Designing a minibinder against a FeoA protein

Our target is a FeoA family protein from Sporomusaceae, a member of a family associated with bacterial ferrous iron uptake. Its site combines an exposed strand edge with neighbouring helices and loops.

The target sequence: MNKPLSQLVPGQAGKVSKITGNSAIQRRMVNMGLAVGTKVEVQKYAPLGDPIEIKLKGFNLSLRKAEAALIVADIAADTDNRRAG

The starting binder, 93 residues long: DDDARISVEISRDGDMRRITVTLKPGATRSAVLRRLERAMRAAARRERGDYAVVIRPADGSPPTMMPYRAPYDPNDPPPFTADNLPDGGLVNQ

At the start, the binder's fourth strand pairs with the backbone of target N60 and S62. Its second and third strands face the target helix bearing R28, N31 and M32, and a long loop runs past target P51 and R64. All structures and binding effects here are computed, not measured. We compare each mutant with the working design, the best one so far.

How does A52K compare with the starting binder? It is predicted to outperform it. In the binder's third strand, alanine only rests against target M32. Lysine keeps that contact and reaches the backbone of target N31 with a hydrogen bond, a plausible source of the gain. The long loop also adjusts: binder D76 forms a salt bridge with target R64, D83 bonds to target K44, and N84 leaves target P51. This becomes the working design.

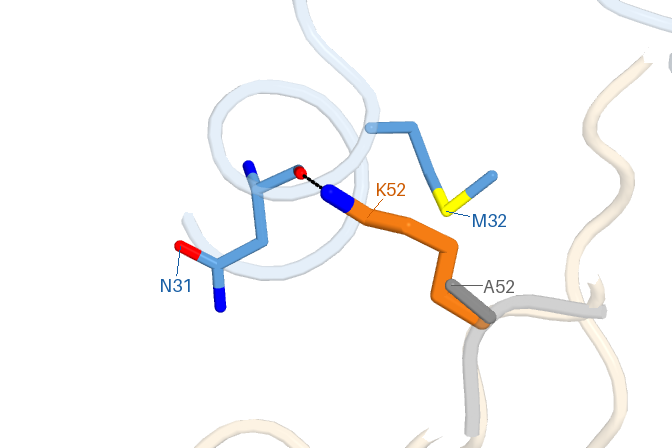
A52K beside target N31 and M32, with the old side chain gray, the new one orange and target residues blue. The close-ups each come from a single predicted structure, whose polar contacts are dashed; only those that persist from model to model count as bonds in the text.

Does P62R+M65R+P67N retain less affinity? Yes, it is predicted to retain less. On the binder's fourth strand, R65 adds a hydrogen bond to the backbone of target M32, while N67 trades proline's contact with target L63 for one with R28. In the preceding loop, R62 makes more contacts than proline but brings its positive charge near target K55. Repulsion may contribute, though we cannot single out one swap.

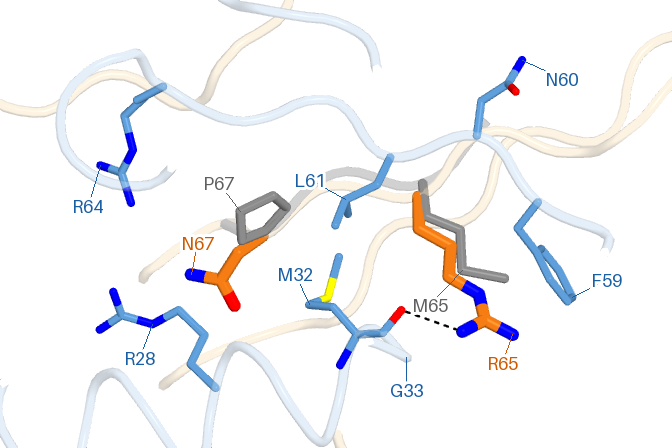
P62R+M65R+P67N near target R28, M32, F59 and R64, showing positions 65 and 67.

Is M65R alone likely to strengthen binding? No, it is predicted to be about neutral. Arginine keeps methionine's strand pairing and contact with target F59, and bonds to the backbone of target M32. Meanwhile binder P79 loses its packing against target P51, S62 and L63, perhaps cancelling the benefit. The working design stays.

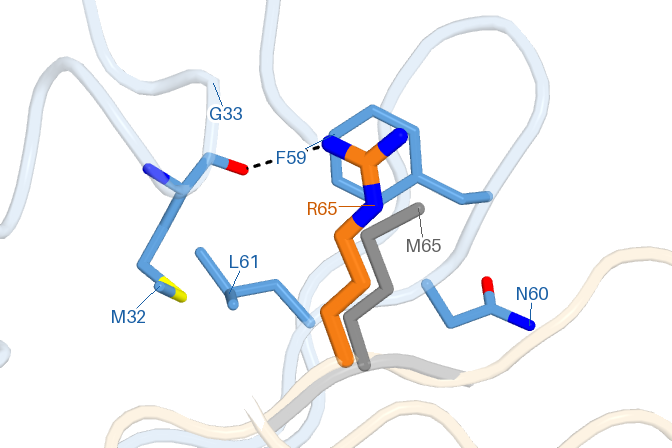
M65R with target M32, F59 and N60.

If we make L23F+M65R+P67N, do we lose affinity? No, the prediction is a gain. Position 23, in the binder's second strand, has no lasting target contact before or after. R65 again bonds to target M32, and N67 lies against target R28 and M32 while forming a backbone hydrogen bond with R64. Asparagine offers polar bonding that proline cannot, although F23 might also help from within the fold. We carry all three swaps forward.

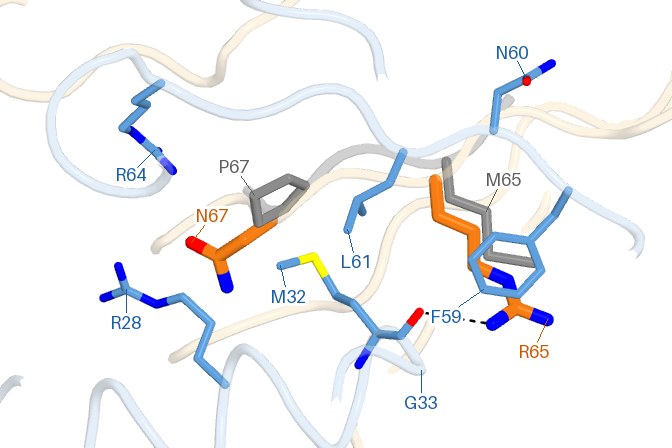
L23F+M65R+P67N near target R28, M32, F59 and R64, showing positions 65 and 67.

How does the reversal R65M compare with this working design? It is predicted to underperform. Methionine preserves the strand pairing and the contact with target F59, but the bond to target M32 disappears, as does binder N67's backbone bond with target R64. Arginine's value therefore seems to depend on the other swaps around it, and we keep it.

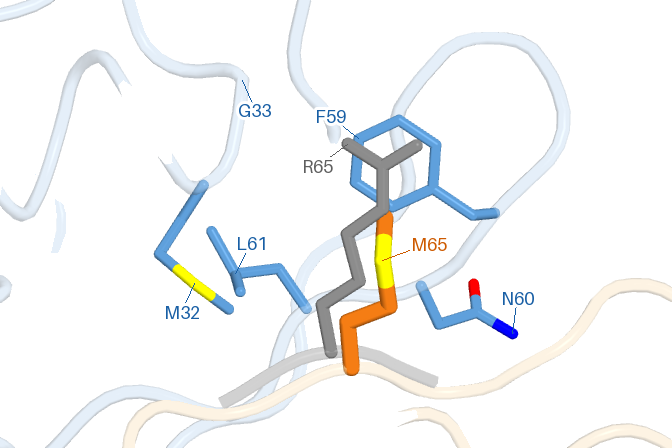
R65M with target M32, F59 and N60.

Does D76N retain less affinity? Yes, far less in the prediction. Binder D76, in the long loop, forms a salt bridge with target R64. Asparagine has nearly the same shape without the charge, and the mutant has no reliable placement on the target. We can infer that the charge matters.

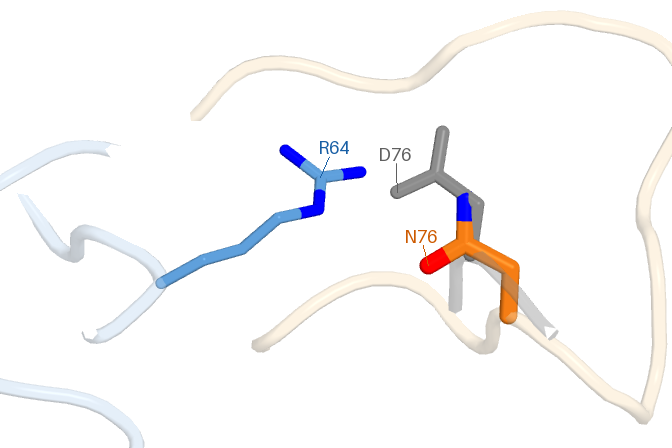
D76N near target R64, overlaid on the earlier pose.

Is M66F likely to strengthen binding? No, it is predicted to weaken it sharply. Methionine on the binder's fourth strand only grazes target M32, L61 and S62, yet phenylalanine leaves no convincing bound arrangement. Those faint contacts do not explain it; perhaps the rigid ring disturbs the pairing strand.

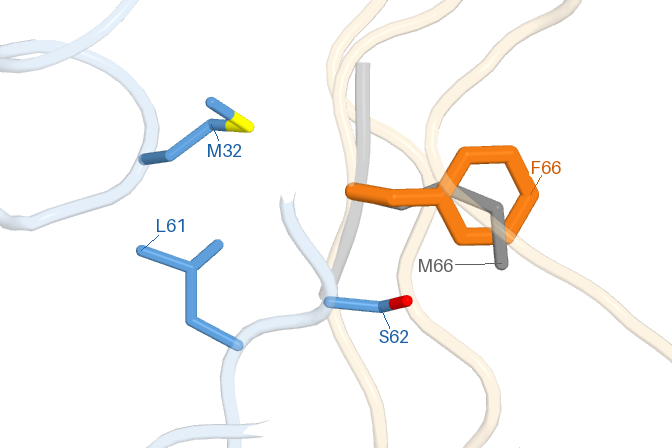
M66F near target M32, L61 and S62, overlaid on the earlier pose.

If we make I55V+P62R+D76N, do we lose affinity? Yes, predicted affinity falls steeply. Binder I55, in the third strand, makes no regular target contact, and P62 just brushes target G58, F59 and N60. The mutant cannot be docked with confidence. Removing D76's charge already did that alone, so we learn little about the other swaps.

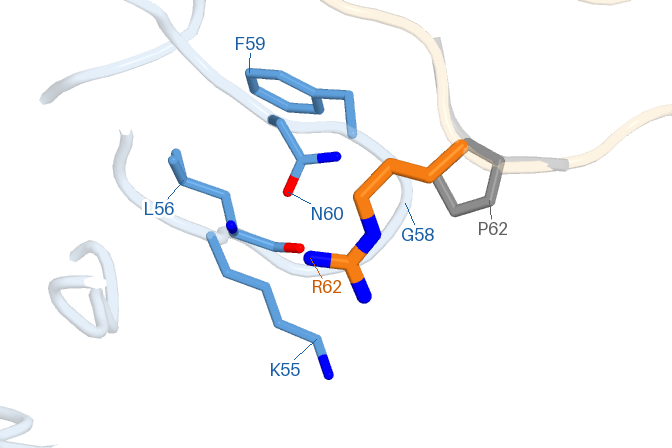
I55V+P62R+D76N, showing position 62 near target K55 and F59, overlaid on the earlier pose.

How does D50P compare with the working design? It is predicted to fall far behind. Binder D50, in the third strand, makes a salt bridge with target R28. Proline removes the charge and constrains the backbone, and either could explain why no dependable complex emerges.

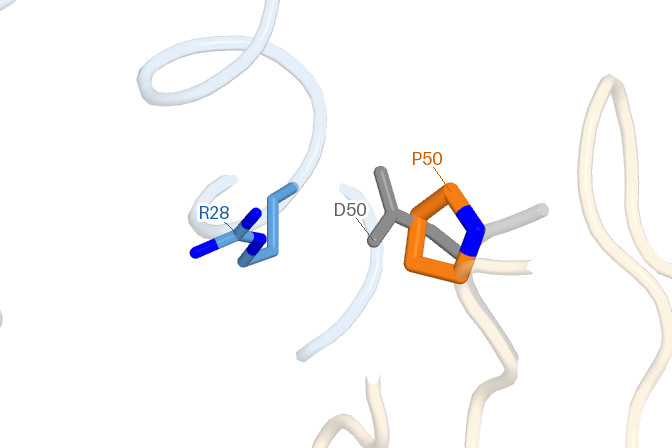
D50P near target R28, overlaid on the earlier pose.

Does P62R+Y68W+D76N retain less affinity? Yes, much less is expected. Y68, on the binder's fourth strand, has no stable target contact to lose, and P62 has only glancing ones. The D76 salt bridge to target R64 is again removed and the placement is again uncertain, so tryptophan cannot be judged separately.

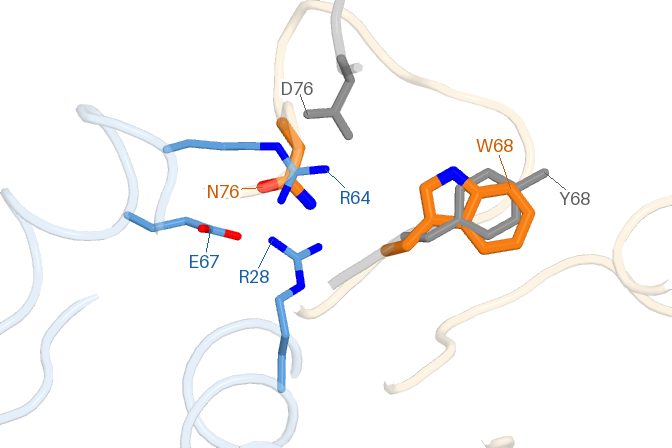
P62R+Y68W+D76N, showing positions 68 and 76 near target R28, R64 and E67, overlaid on the earlier pose.

Is R65Y likely to strengthen binding? Yes, the prediction says so. Tyrosine gives up arginine's bond to target M32 while keeping the strand pairing and the packing against target F59. Methionine kept those same contacts and fared worse, so contacts alone do not explain the gain. An aromatic ring may fit better beside F59, and tyrosine generally suits strands. This becomes the working design.

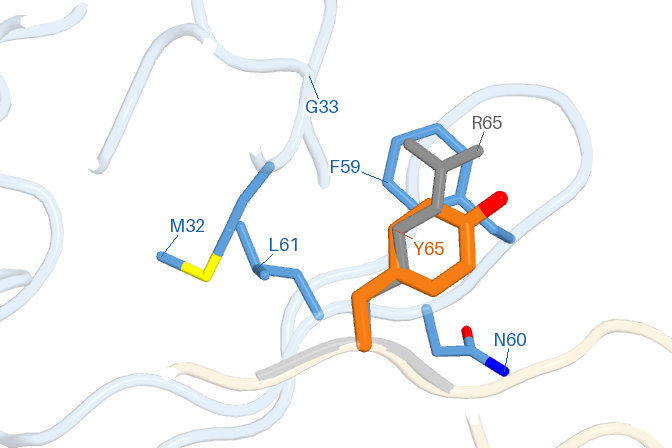
R65Y with target M32, F59 and N60.

If we make P62E+Y65M+D83A, do we lose affinity? Yes, a large loss is predicted. E62 gains a salt bridge with target K55, M65 keeps tyrosine's contacts, and A83, in the long loop, turns a faint touch on target K44 into a backbone hydrogen bond. However, binder N67 loses its bonds to target R64 and its packing on M32. That may outweigh the additions, though no swap can be blamed individually.

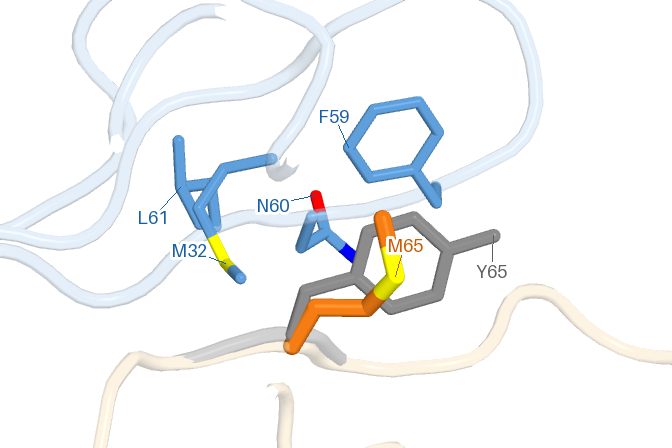
P62E+Y65M+D83A, showing position 65 with target M32, F59 and N60.

How does N67E+D76V+P77F compare with the working design? It is predicted to do far worse. All three original binder residues engage target R64: N67 through hydrogen bonds, D76 through its salt bridge and neighbouring P77 through its backbone. With all replaced, no credible docking remains, consistent with R64 being an anchor.

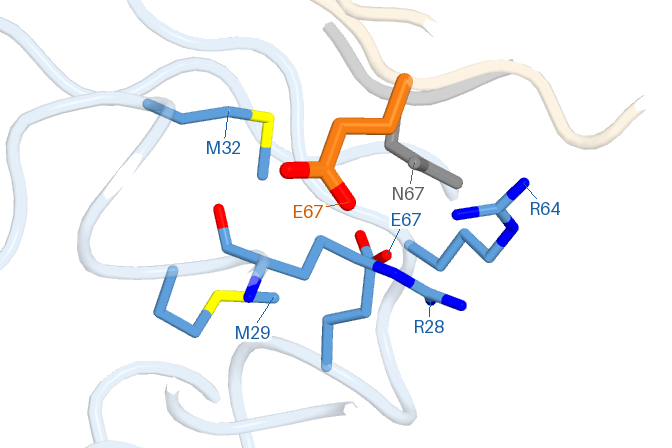
N67E+D76V+P77F, showing position 67 near target R28, R64 and E67, overlaid on the earlier pose.

Does N67D retain less affinity? Yes, the modelled drop is large. Aspartate gains salt bridges with target R28 and R64 and still touches M32, but it loses asparagine's hydrogen bonds with R64 and sits near the negative target E67. A neutral amide seems to suit this mixture of charges better than an acid does.

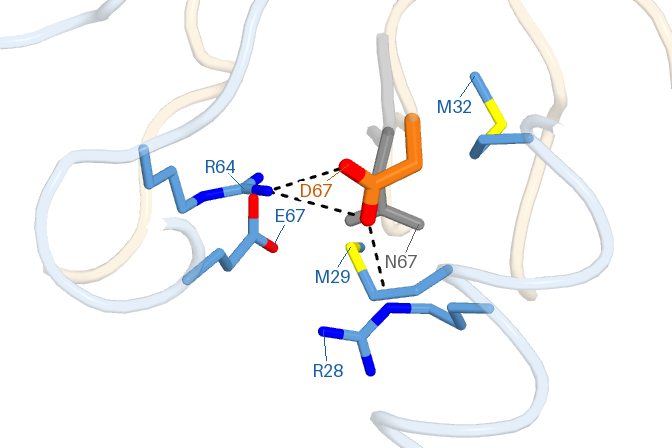
N67D among target R28, M32, R64 and E67.

Is M16Q likely to strengthen binding? No, it is predicted to weaken it. In the binder's second strand, methionine packs against target N31. Glutamine keeps that contact and adds a hydrogen bond to N31's backbone, so the contacts do not account for the decline. The bond may not repay the cost of taking an amide out of water.

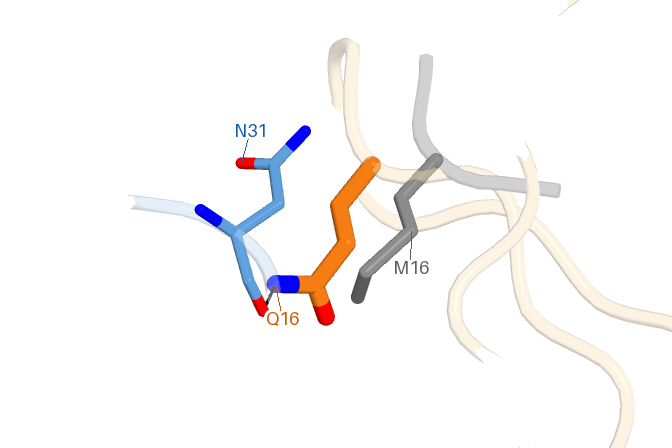
M16Q beside target N31.

If we make D50P+T64A+P78V, do we lose affinity? Yes, computed affinity falls a long way. Binder T64, on the fourth strand, packs against target N60, while P78 in the long loop only skims target R64. The mutant finds no trustworthy position, but D50P did that by itself, leaving the other swaps unjudged.

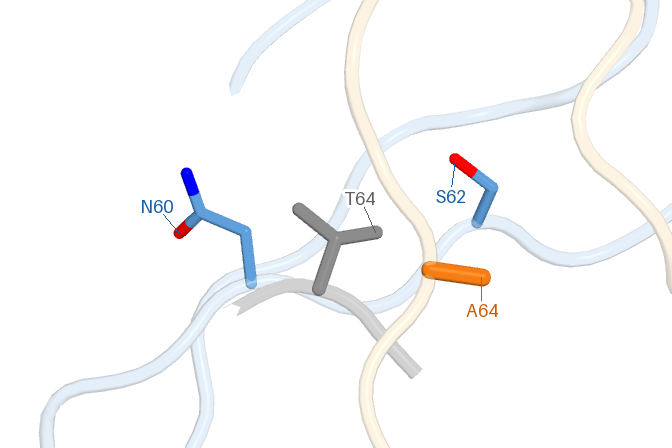
D50P+T64A+P78V, showing position 64 near target N60 and S62.

The best design overall thus carries L23F+A52K+M65Y+P67N. It is predicted to bind far better than the start, with a confidently modelled interface.

Its sequence: DDDARISVEISRDGDMRRITVTFKPGATRSAVLRRLERAMRAAARRERGDYKVVIRPADGSPPTYMNYRAPYDPNDPPPFTADNLPDGGLVNQ

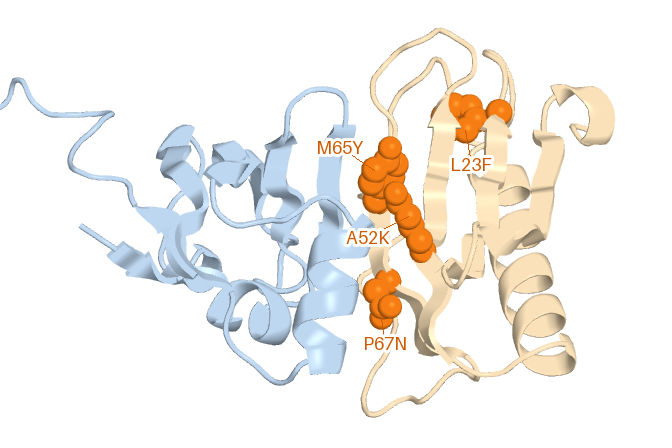
The final complex, with the target pale blue, the binder pale orange and side chains changed from the start as orange spheres.

So what does this target want? The predictions favor backbone pairing with target N60 and S62 through binder positions 63 and 65, with tyrosine at 65 against target F59. They favor aspartates at binder 50 and 76 facing target R28 and R64, and neutral asparagine at 67 bonding to R64. At target N31, they favor binder K52 reaching the backbone and M16 packing alongside. Binder P77 and P79 hold the long loop against the target throughout the best model, though neither is tested alone.

The same predictions argue against proline at binder 50, phenylalanine at 66, aspartate at 67, glutamine at 16 and removing the charge at 76. An added salt bridge or hydrogen bond does not by itself make a better design here.